# Designing a minibinder for ubiquitin-fold modifier-conjugating enzyme 1

Target sequence: MVDEATKRTLAAIPLLKTRAGPRDKDQWVGRLKEELVSLIKYVENNKKQDNDWFRLESNKEGTRWFGKCWYVHNLLKYEFDVEFDIPVTYPGTAPEIALPELDGKTAKMYRGGKICLTDHFKPLWARNVPKFGIAHAMALGLGPWLAVEIPDLVEKGIIVHKEKTSSE

Starting binder: SEEERERLRREFERALEEYLRVQREAVDAIGSERLLRKWLAFLLARLFFSPEEPSAEEYRNLIENLREFREFLREAQRRRAQQ

Predicted structure:
Amino acid sequence: MVDEATKRTLAAIPLLKTRAGPRDKDQWVGRLKEELVSLIKYVENNKKQDNDWFRLESNKEGTRWFGKCWYVHNLLKYEFDVEFDIPVTYPGTAPEIALPELDGKTAKMYRGGKICLTDHFKPLWARNVPKFGIAHAMALGLGPWLAVEIPDLVEKGIIVHKEKTSSE
Amino acid sequence: SEEERERLRREFERALEEYLRVQREAVDAIGSERLLRKWLAFLLARLFFSPEEPSAEEYRNLIENLREFREFLREAQRRRAQQ
């Protein structure tokens, strides 16, 4: 059975209801409100657990998202710019999340720094339309990608913590 | 049907038990039990979003969600073992 800590985390992260993409005018505005509520609750939950690992903003239309993400490895905090566009077929298609600073540095990445999620993510997203949103793409897409890839890149010396490079 | 829903409930319970076994084995590869719990919470969100028991179709979706992410965890373990 699922433990109580997991149950409390579940209760704090609402699922989304409105199936609307950028072309759907007022319905898209309604979807964006759901996205913001979901993101705020996820970020608040993360802060309570001392794991405030991303910040996101969008343009006025809610179609271009950008911000920063962080990953802690061996007590060092690594920071990356993150960005993505909302696809025309959203929420049927998940956003393609990009970390431009890592472009070309791992095989688990397409051109432009777009992360290559596992073959298992697309079926997962598809089965949960329209209930999954941006918070879920962060939590089940980018988060797992960072957990697998960042330690590997650090160990290989491909990325170095900024504090080490700026010491004098 | 009620019979189908009960069969899928039992199948879901088995799928969850197998997922939790793989999750325990994946702690070192992922580096955080807390992250693993959080990911599981997102995978099981349906159970806590509504007080009503899942339908047969919803159980089927939960089983498939667990199976998909279980395989991600196994791949992460394999990758770490190759280092």

All structures and binding outcomes here are predictions from modeled complexes of target and binder, not measurements.

## Helix 3 near target Asn128

Q: What does N65M do to the strength of the complex?

A: It is predicted to weaken it greatly. Binder Asn65, on helix 3, rests against target Leu124 and hydrogen-bonds to Asn128. Methionine has no amide to make that bond, which may explain the loss, but the variant yields no reliable bound structure to inspect. The starting design remains the running best.

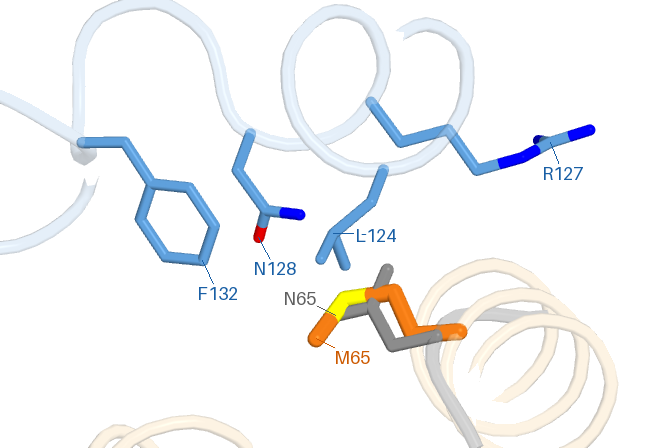
N65M overlaid on the starting pose, with the old side chain gray, the new one orange, and target Leu124, Arg127 and Asn128 blue. Here and below, any dashes link polar atoms that lie close in one sampled model; a bond that most other predictions lack is treated as absent in the text.

## Helices 1 and 2 and their target neighbors

Q: If I introduce F48R, what happens to binding?

A: Predicted binding decreases sharply. Binder Phe48, on helix 2, lies against target Lys7 and Leu10, and with arginine there the binder cannot be placed with confidence. A flexible, charged side chain is probably a poor substitute for a ring covering leucine.

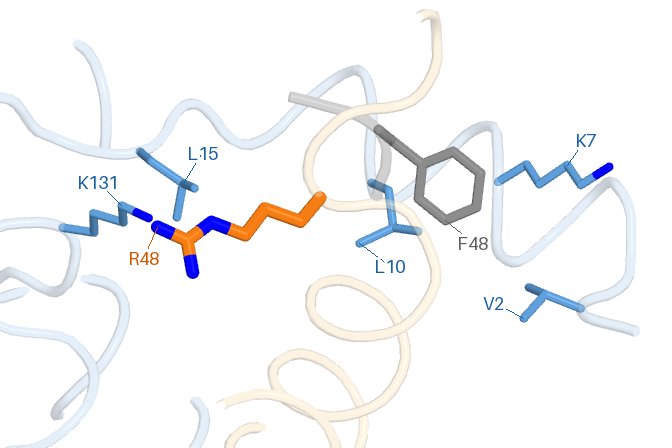
F48R superimposed on the starting pose, near target Lys7, Leu10 and Leu15.

Q: How does A41Y affect the binder's affinity for the target?

A: Computed affinity falls steeply. Binder Ala41 sits on helix 2 against target Thr9 and Leu10. The variant's binding geometry is uncertain, but a spot that suits a methyl group likely has no room for a tyrosine ring.

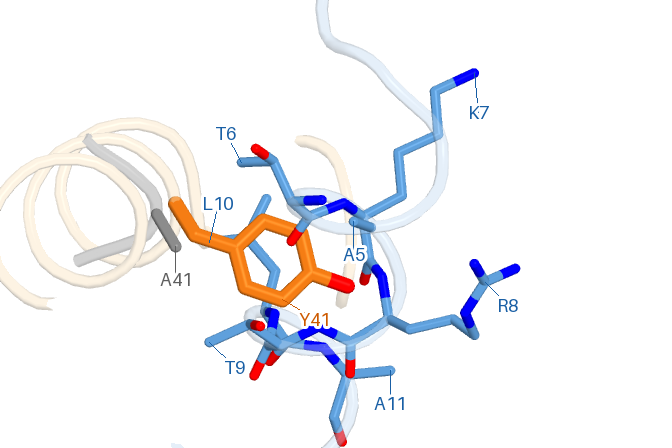
A41Y laid over the starting pose, beside target Thr6, Thr9 and Leu10.

Q: Does L35P reduce the binder's affinity for the target?

A: Yes, modeled affinity seems to drop a great deal. Binder Leu35 only grazes target Asn51, Tyr71 and Ala147, yet the variant has no dependable docked arrangement. The likely cause is the backbone: proline lacks the amide hydrogen a helix needs and could distort helix 2.

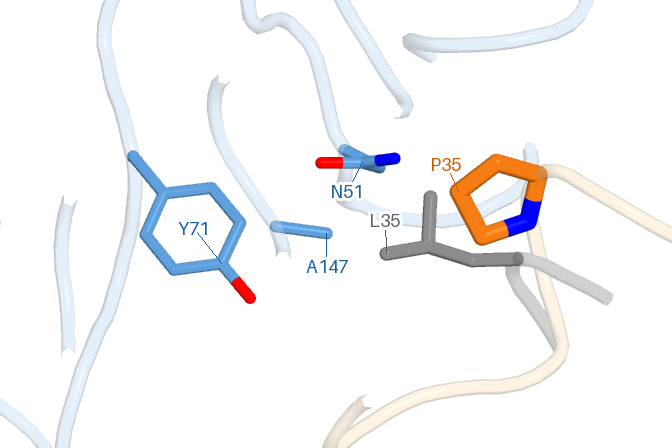
L35P overlaid on the starting pose, with target Asn51, Tyr71 and Ala147.

Q: What does L44W do to the strength of the complex?

A: It weakens the modeled complex severely. Binder Leu44, on helix 2, lightly brushes target Val2 and Leu10. Where tryptophan would settle is unresolved, but its bulk may crowd the target's N-terminal region or the binder's own helices.

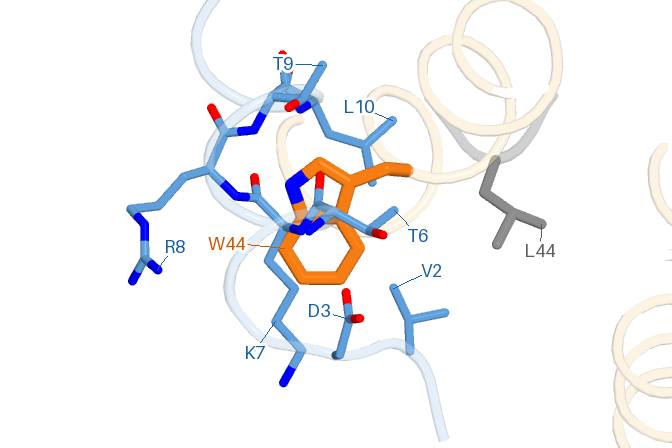
L44W superimposed on the starting pose, near target Val2, Thr6 and Leu10.

Q: Suppose I introduce L16A. What happens to binding?

A: Binding is predicted to decrease greatly. Binder Leu16, on helix 1, has only marginal contact with target Val2, and the variant gives no trustworthy complex. That contact does not explain so large a loss; leucine may instead support the binder's fold.

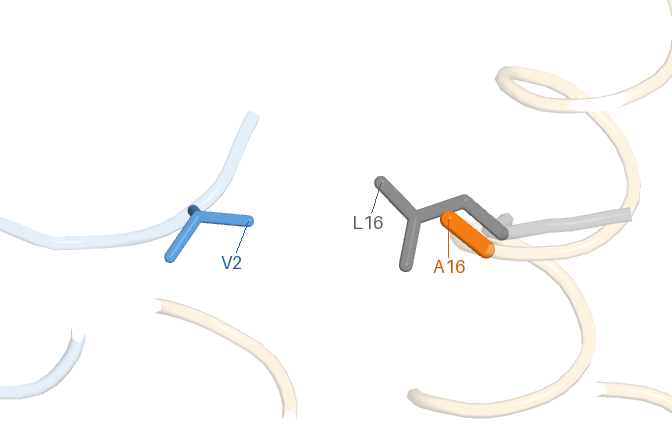
L16A laid over the starting pose, with target Val2.

## Helix 3 along target Leu140 to Val148

Q: What is the effect of R80Y on affinity?

A: Expected affinity decreases by a wide margin. Binder Arg80, late in helix 3, hydrogen-bonds to the backbone of target Ala147 and Val148 and leans on Val148. Tyrosine probably cannot reproduce arginine's reach and multiple hydrogen-bond donors, though its own contacts cannot be assigned reliably.

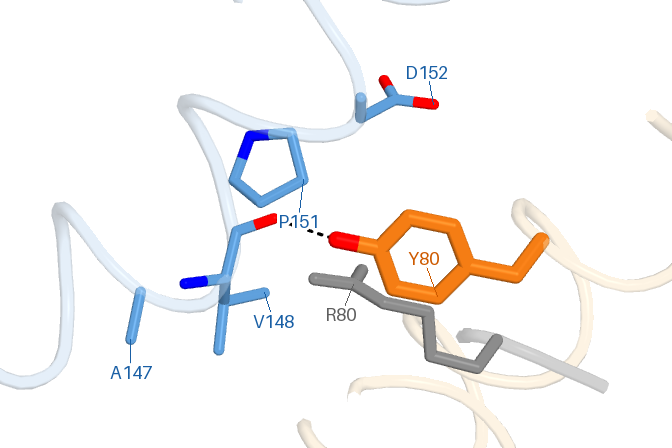
R80Y with target Ala147, Val148, Pro151 and Asp152.

Q: Does F69W reduce the binder's affinity?

A: No, predicted affinity seems to increase. Binder Phe69, on helix 3, contacts target Leu140 and Pro144. Tryptophan keeps both and also reaches Leu124, so its larger ring appears to cover this hydrophobic patch more fully. F69W is carried forward into the running best.

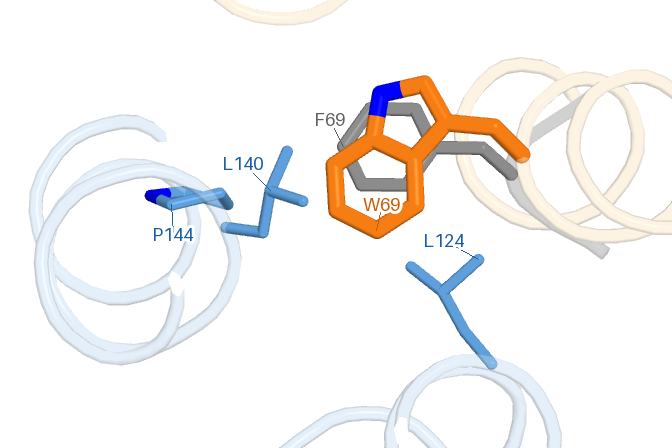
F69W with target Leu124, Leu140 and Pro144.

## Helix 2 near target Leu15 and Ala139

Q: What does F49E do to the strength of the complex?

A: It is predicted to strengthen it. In the running best, binder Phe49 on helix 2 touches Pro14 in a target loop, whereas glutamate lies against Leu15. Elsewhere, binder Asn61 trades packing on target Arg127 for a hydrogen bond to Asn128, and binder Glu75 gains one to target Thr118. The benefit may therefore come partly from a small shift across the interface. F49E joins F69W in the running best.

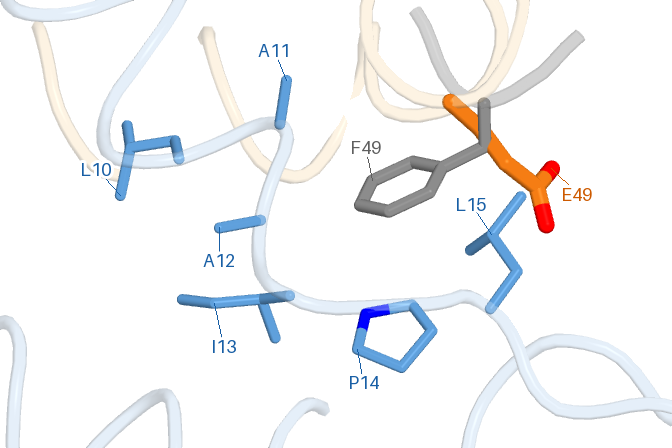
F49E beside target Ile13, Pro14 and Leu15.

Q: If I introduce W39N, what happens to binding?

A: Computed binding decreases drastically. Binder Trp39, on helix 2, hydrogen-bonds to the backbone of target Ala139 and covers Leu140, Pro144 and Ala147. Asparagine keeps the bond and the Leu140 contact but loses the rest, and binder Arg79 loses its salt bridge to target Asp152. New contacts from binder Arg34 and Leu35 do not compensate, suggesting that the broad ring matters beyond its hydrogen bond.

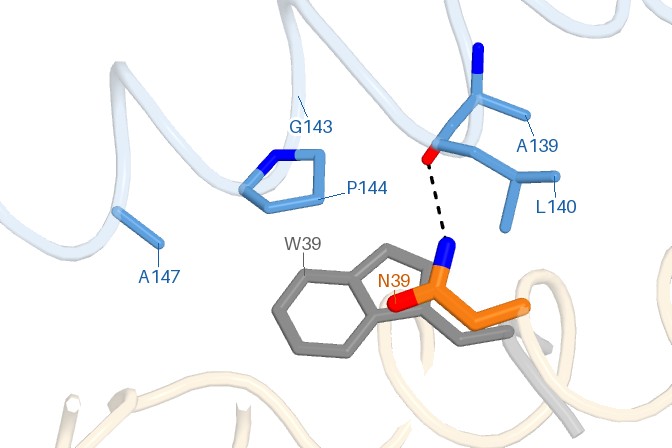
W39N with target Ala139, Leu140, Pro144 and Ala147.

## The patches around target His120 and Tyr42

Q: How does E68T affect affinity for the target?

A: It has no discernible effect on predicted affinity. Binder Glu68, on helix 3, hydrogen-bonds to target His120, packs against His120 and Pro123, and forms a salt bridge with Arg127. Threonine still touches His120 and hydrogen-bonds to Arg127, which apparently serves about as well. The running best keeps Glu68.

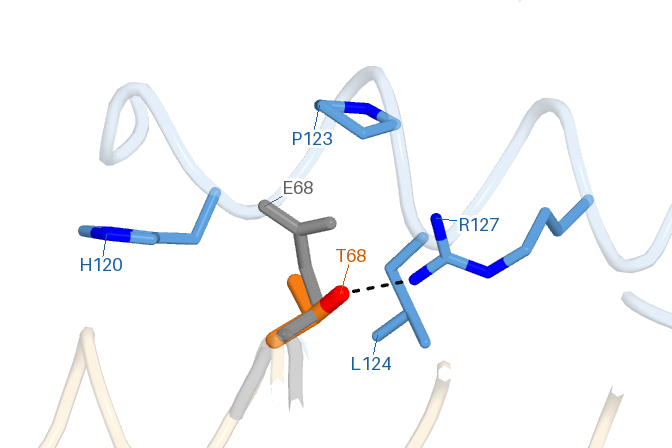
E68T with target His120, Pro123 and Arg127.

Q: Does F42Y lower the binder's affinity?

A: Yes, modeled affinity seems to fall steeply. Binder Phe42, on helix 2, nestles among target Ile13, Tyr42, His136, Ala139 and Leu140. The new tyrosine loses the His136 contact, while binder Trp39 and Leu43 lose packing on target Ala147 and Leu140, respectively. The added hydroxyl probably fits poorly in this largely nonpolar pocket, where it takes up room and is costly to strip of water.

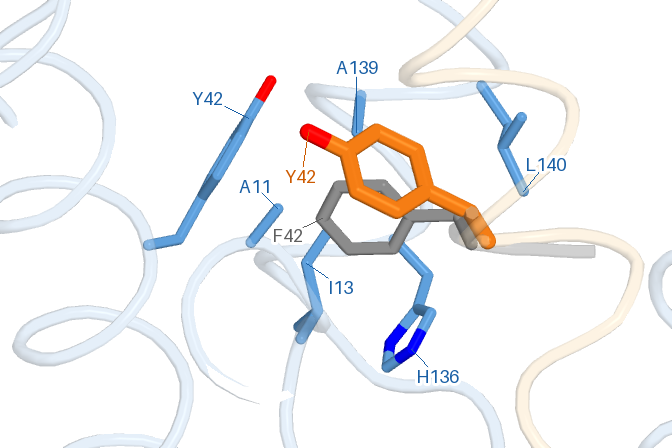
Binder mutation F42Y among target Ile13, Tyr42, His136, Ala139 and Leu140.

Q: What does E68S do to the strength of the complex?

A: It weakens the computed complex. Serine gives up binder Glu68's hydrogen bond, packing and salt bridge, and scarcely reaches target His120 and Arg127. New hydrogen bonds from binder Glu64 and Asn65 to Arg127 do not make up the difference. Since threonine is tolerated, the position seems to need enough reach to engage these residues more than it needs a charge.

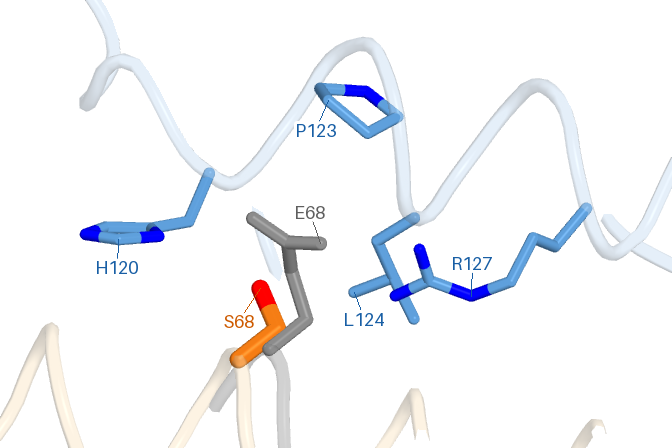
E68S with target His120, Pro123 and Arg127.

Q: Suppose I introduce K38E. What happens to binding?

A: Predicted binding increases. Binder Lys38, on helix 2, hydrogen-bonds to target Gln49; glutamate instead hydrogen-bonds to target Tyr42 and rests against it. A carboxylate is a good acceptor for a tyrosine hydroxyl, which plausibly explains the gain. Elsewhere, binder Trp69 picks up target Thr118, while binder Trp39 and Leu43 shed some packing. K38E joins F49E and F69W in the running best.

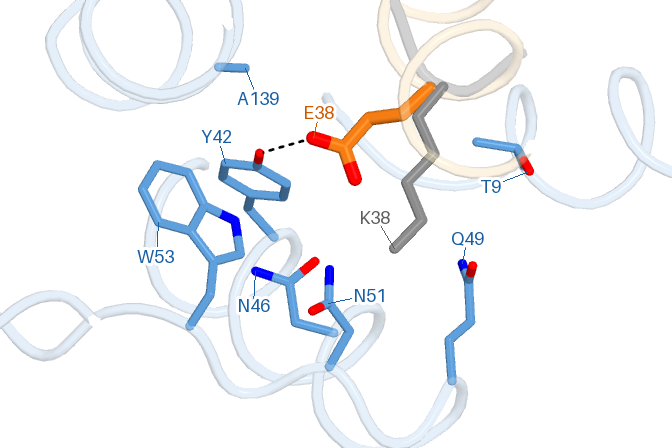
K38E with target Tyr42, Asn46 and Gln49.

## Helix 2 beside target Leu10

Q: What is the effect of L44V on affinity?

A: Computed affinity shows no clear change. Like leucine, valine at binder position 44 only skims target Val2 and Leu10, while binder Arg34 moves a hydrogen bond from the backbone of target Gln49 to Asn51. Together with L44W, this suggests that the site accepts a smaller aliphatic side chain but not a much larger ring. Leu44 stays.

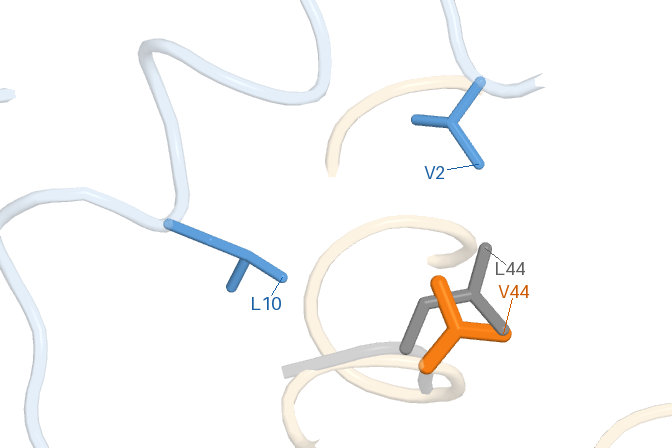
L44V with target Val2 and Leu10.

Q: Does F48Y reduce the binder's affinity for the target?

A: No, predicted affinity seems steady. Binder Phe48 contacts target Lys7 and Leu10, and tyrosine contacts Leu10 and Ala11; binder Arg34 also loses its bond to the backbone of target Gln49. Given the result with arginine, an aromatic ring over Leu10 looks like the important feature. The running best keeps Phe48.

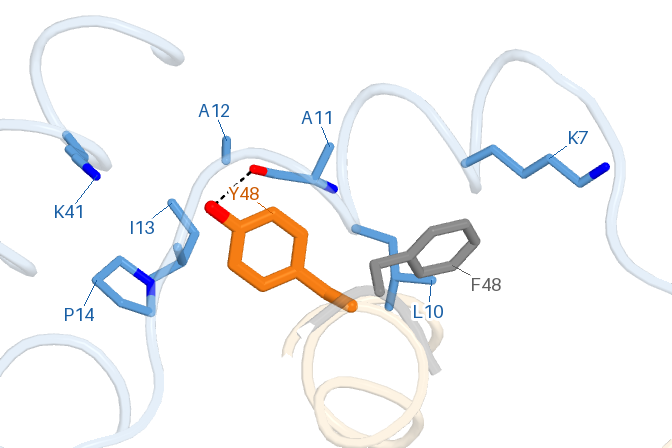
F48Y with target Lys7, Leu10 and Ala11.

## The whole interface

The best design overall carries K38E, F49E and F69W. It is predicted to bind far better than the starting design, and its interface is modeled with confidence.

Final binder: SEEERERLRREFERALEEYLRVQREAVDAIGSERLLREWLAFLLARLFESPEEPSAEEYRNLIENLREWREFLREAQRRRAQQ

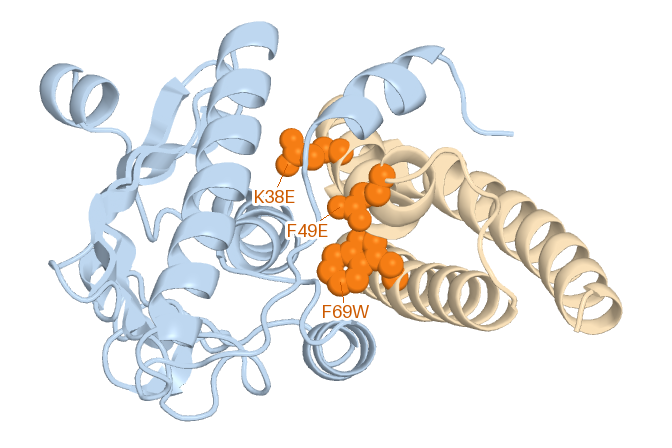
The final complex, with the target pale blue, the binder pale orange, and the side chains changed by K38E, F49E and F69W as orange spheres.

The predictions favor an aromatic center: binder Trp39 and Trp69 over target Leu140 and Pro144, and binder Phe42 in the pocket lined by target Ile13, His136 and Ala139. Beside target Leu10, they favor a small residue at binder position 41, leucine or valine at 44, and phenylalanine or tyrosine at 48.

Around that center, they favor polar side chains that reach a partner. In the final model, binder Glu38 bonds to target Tyr42, binder Glu49 to the backbone of target Leu15, and binder Asn65 to target Asn128. Glutamate or threonine at binder position 68 engages target His120 and Arg127. Binder Arg79 pairs with target Glu149 and Asp152, though no variant tests it. Binder Leu16 and Arg80 also seem worth keeping, although neither makes a clear contact in the final complex.

The predictions disfavor bulky rings at binder positions 41 and 44, a hydroxyl on the ring at 42, arginine at 48, methionine at 65, side chains as short as asparagine at 39 or serine at 68, and proline at 35 within helix 2.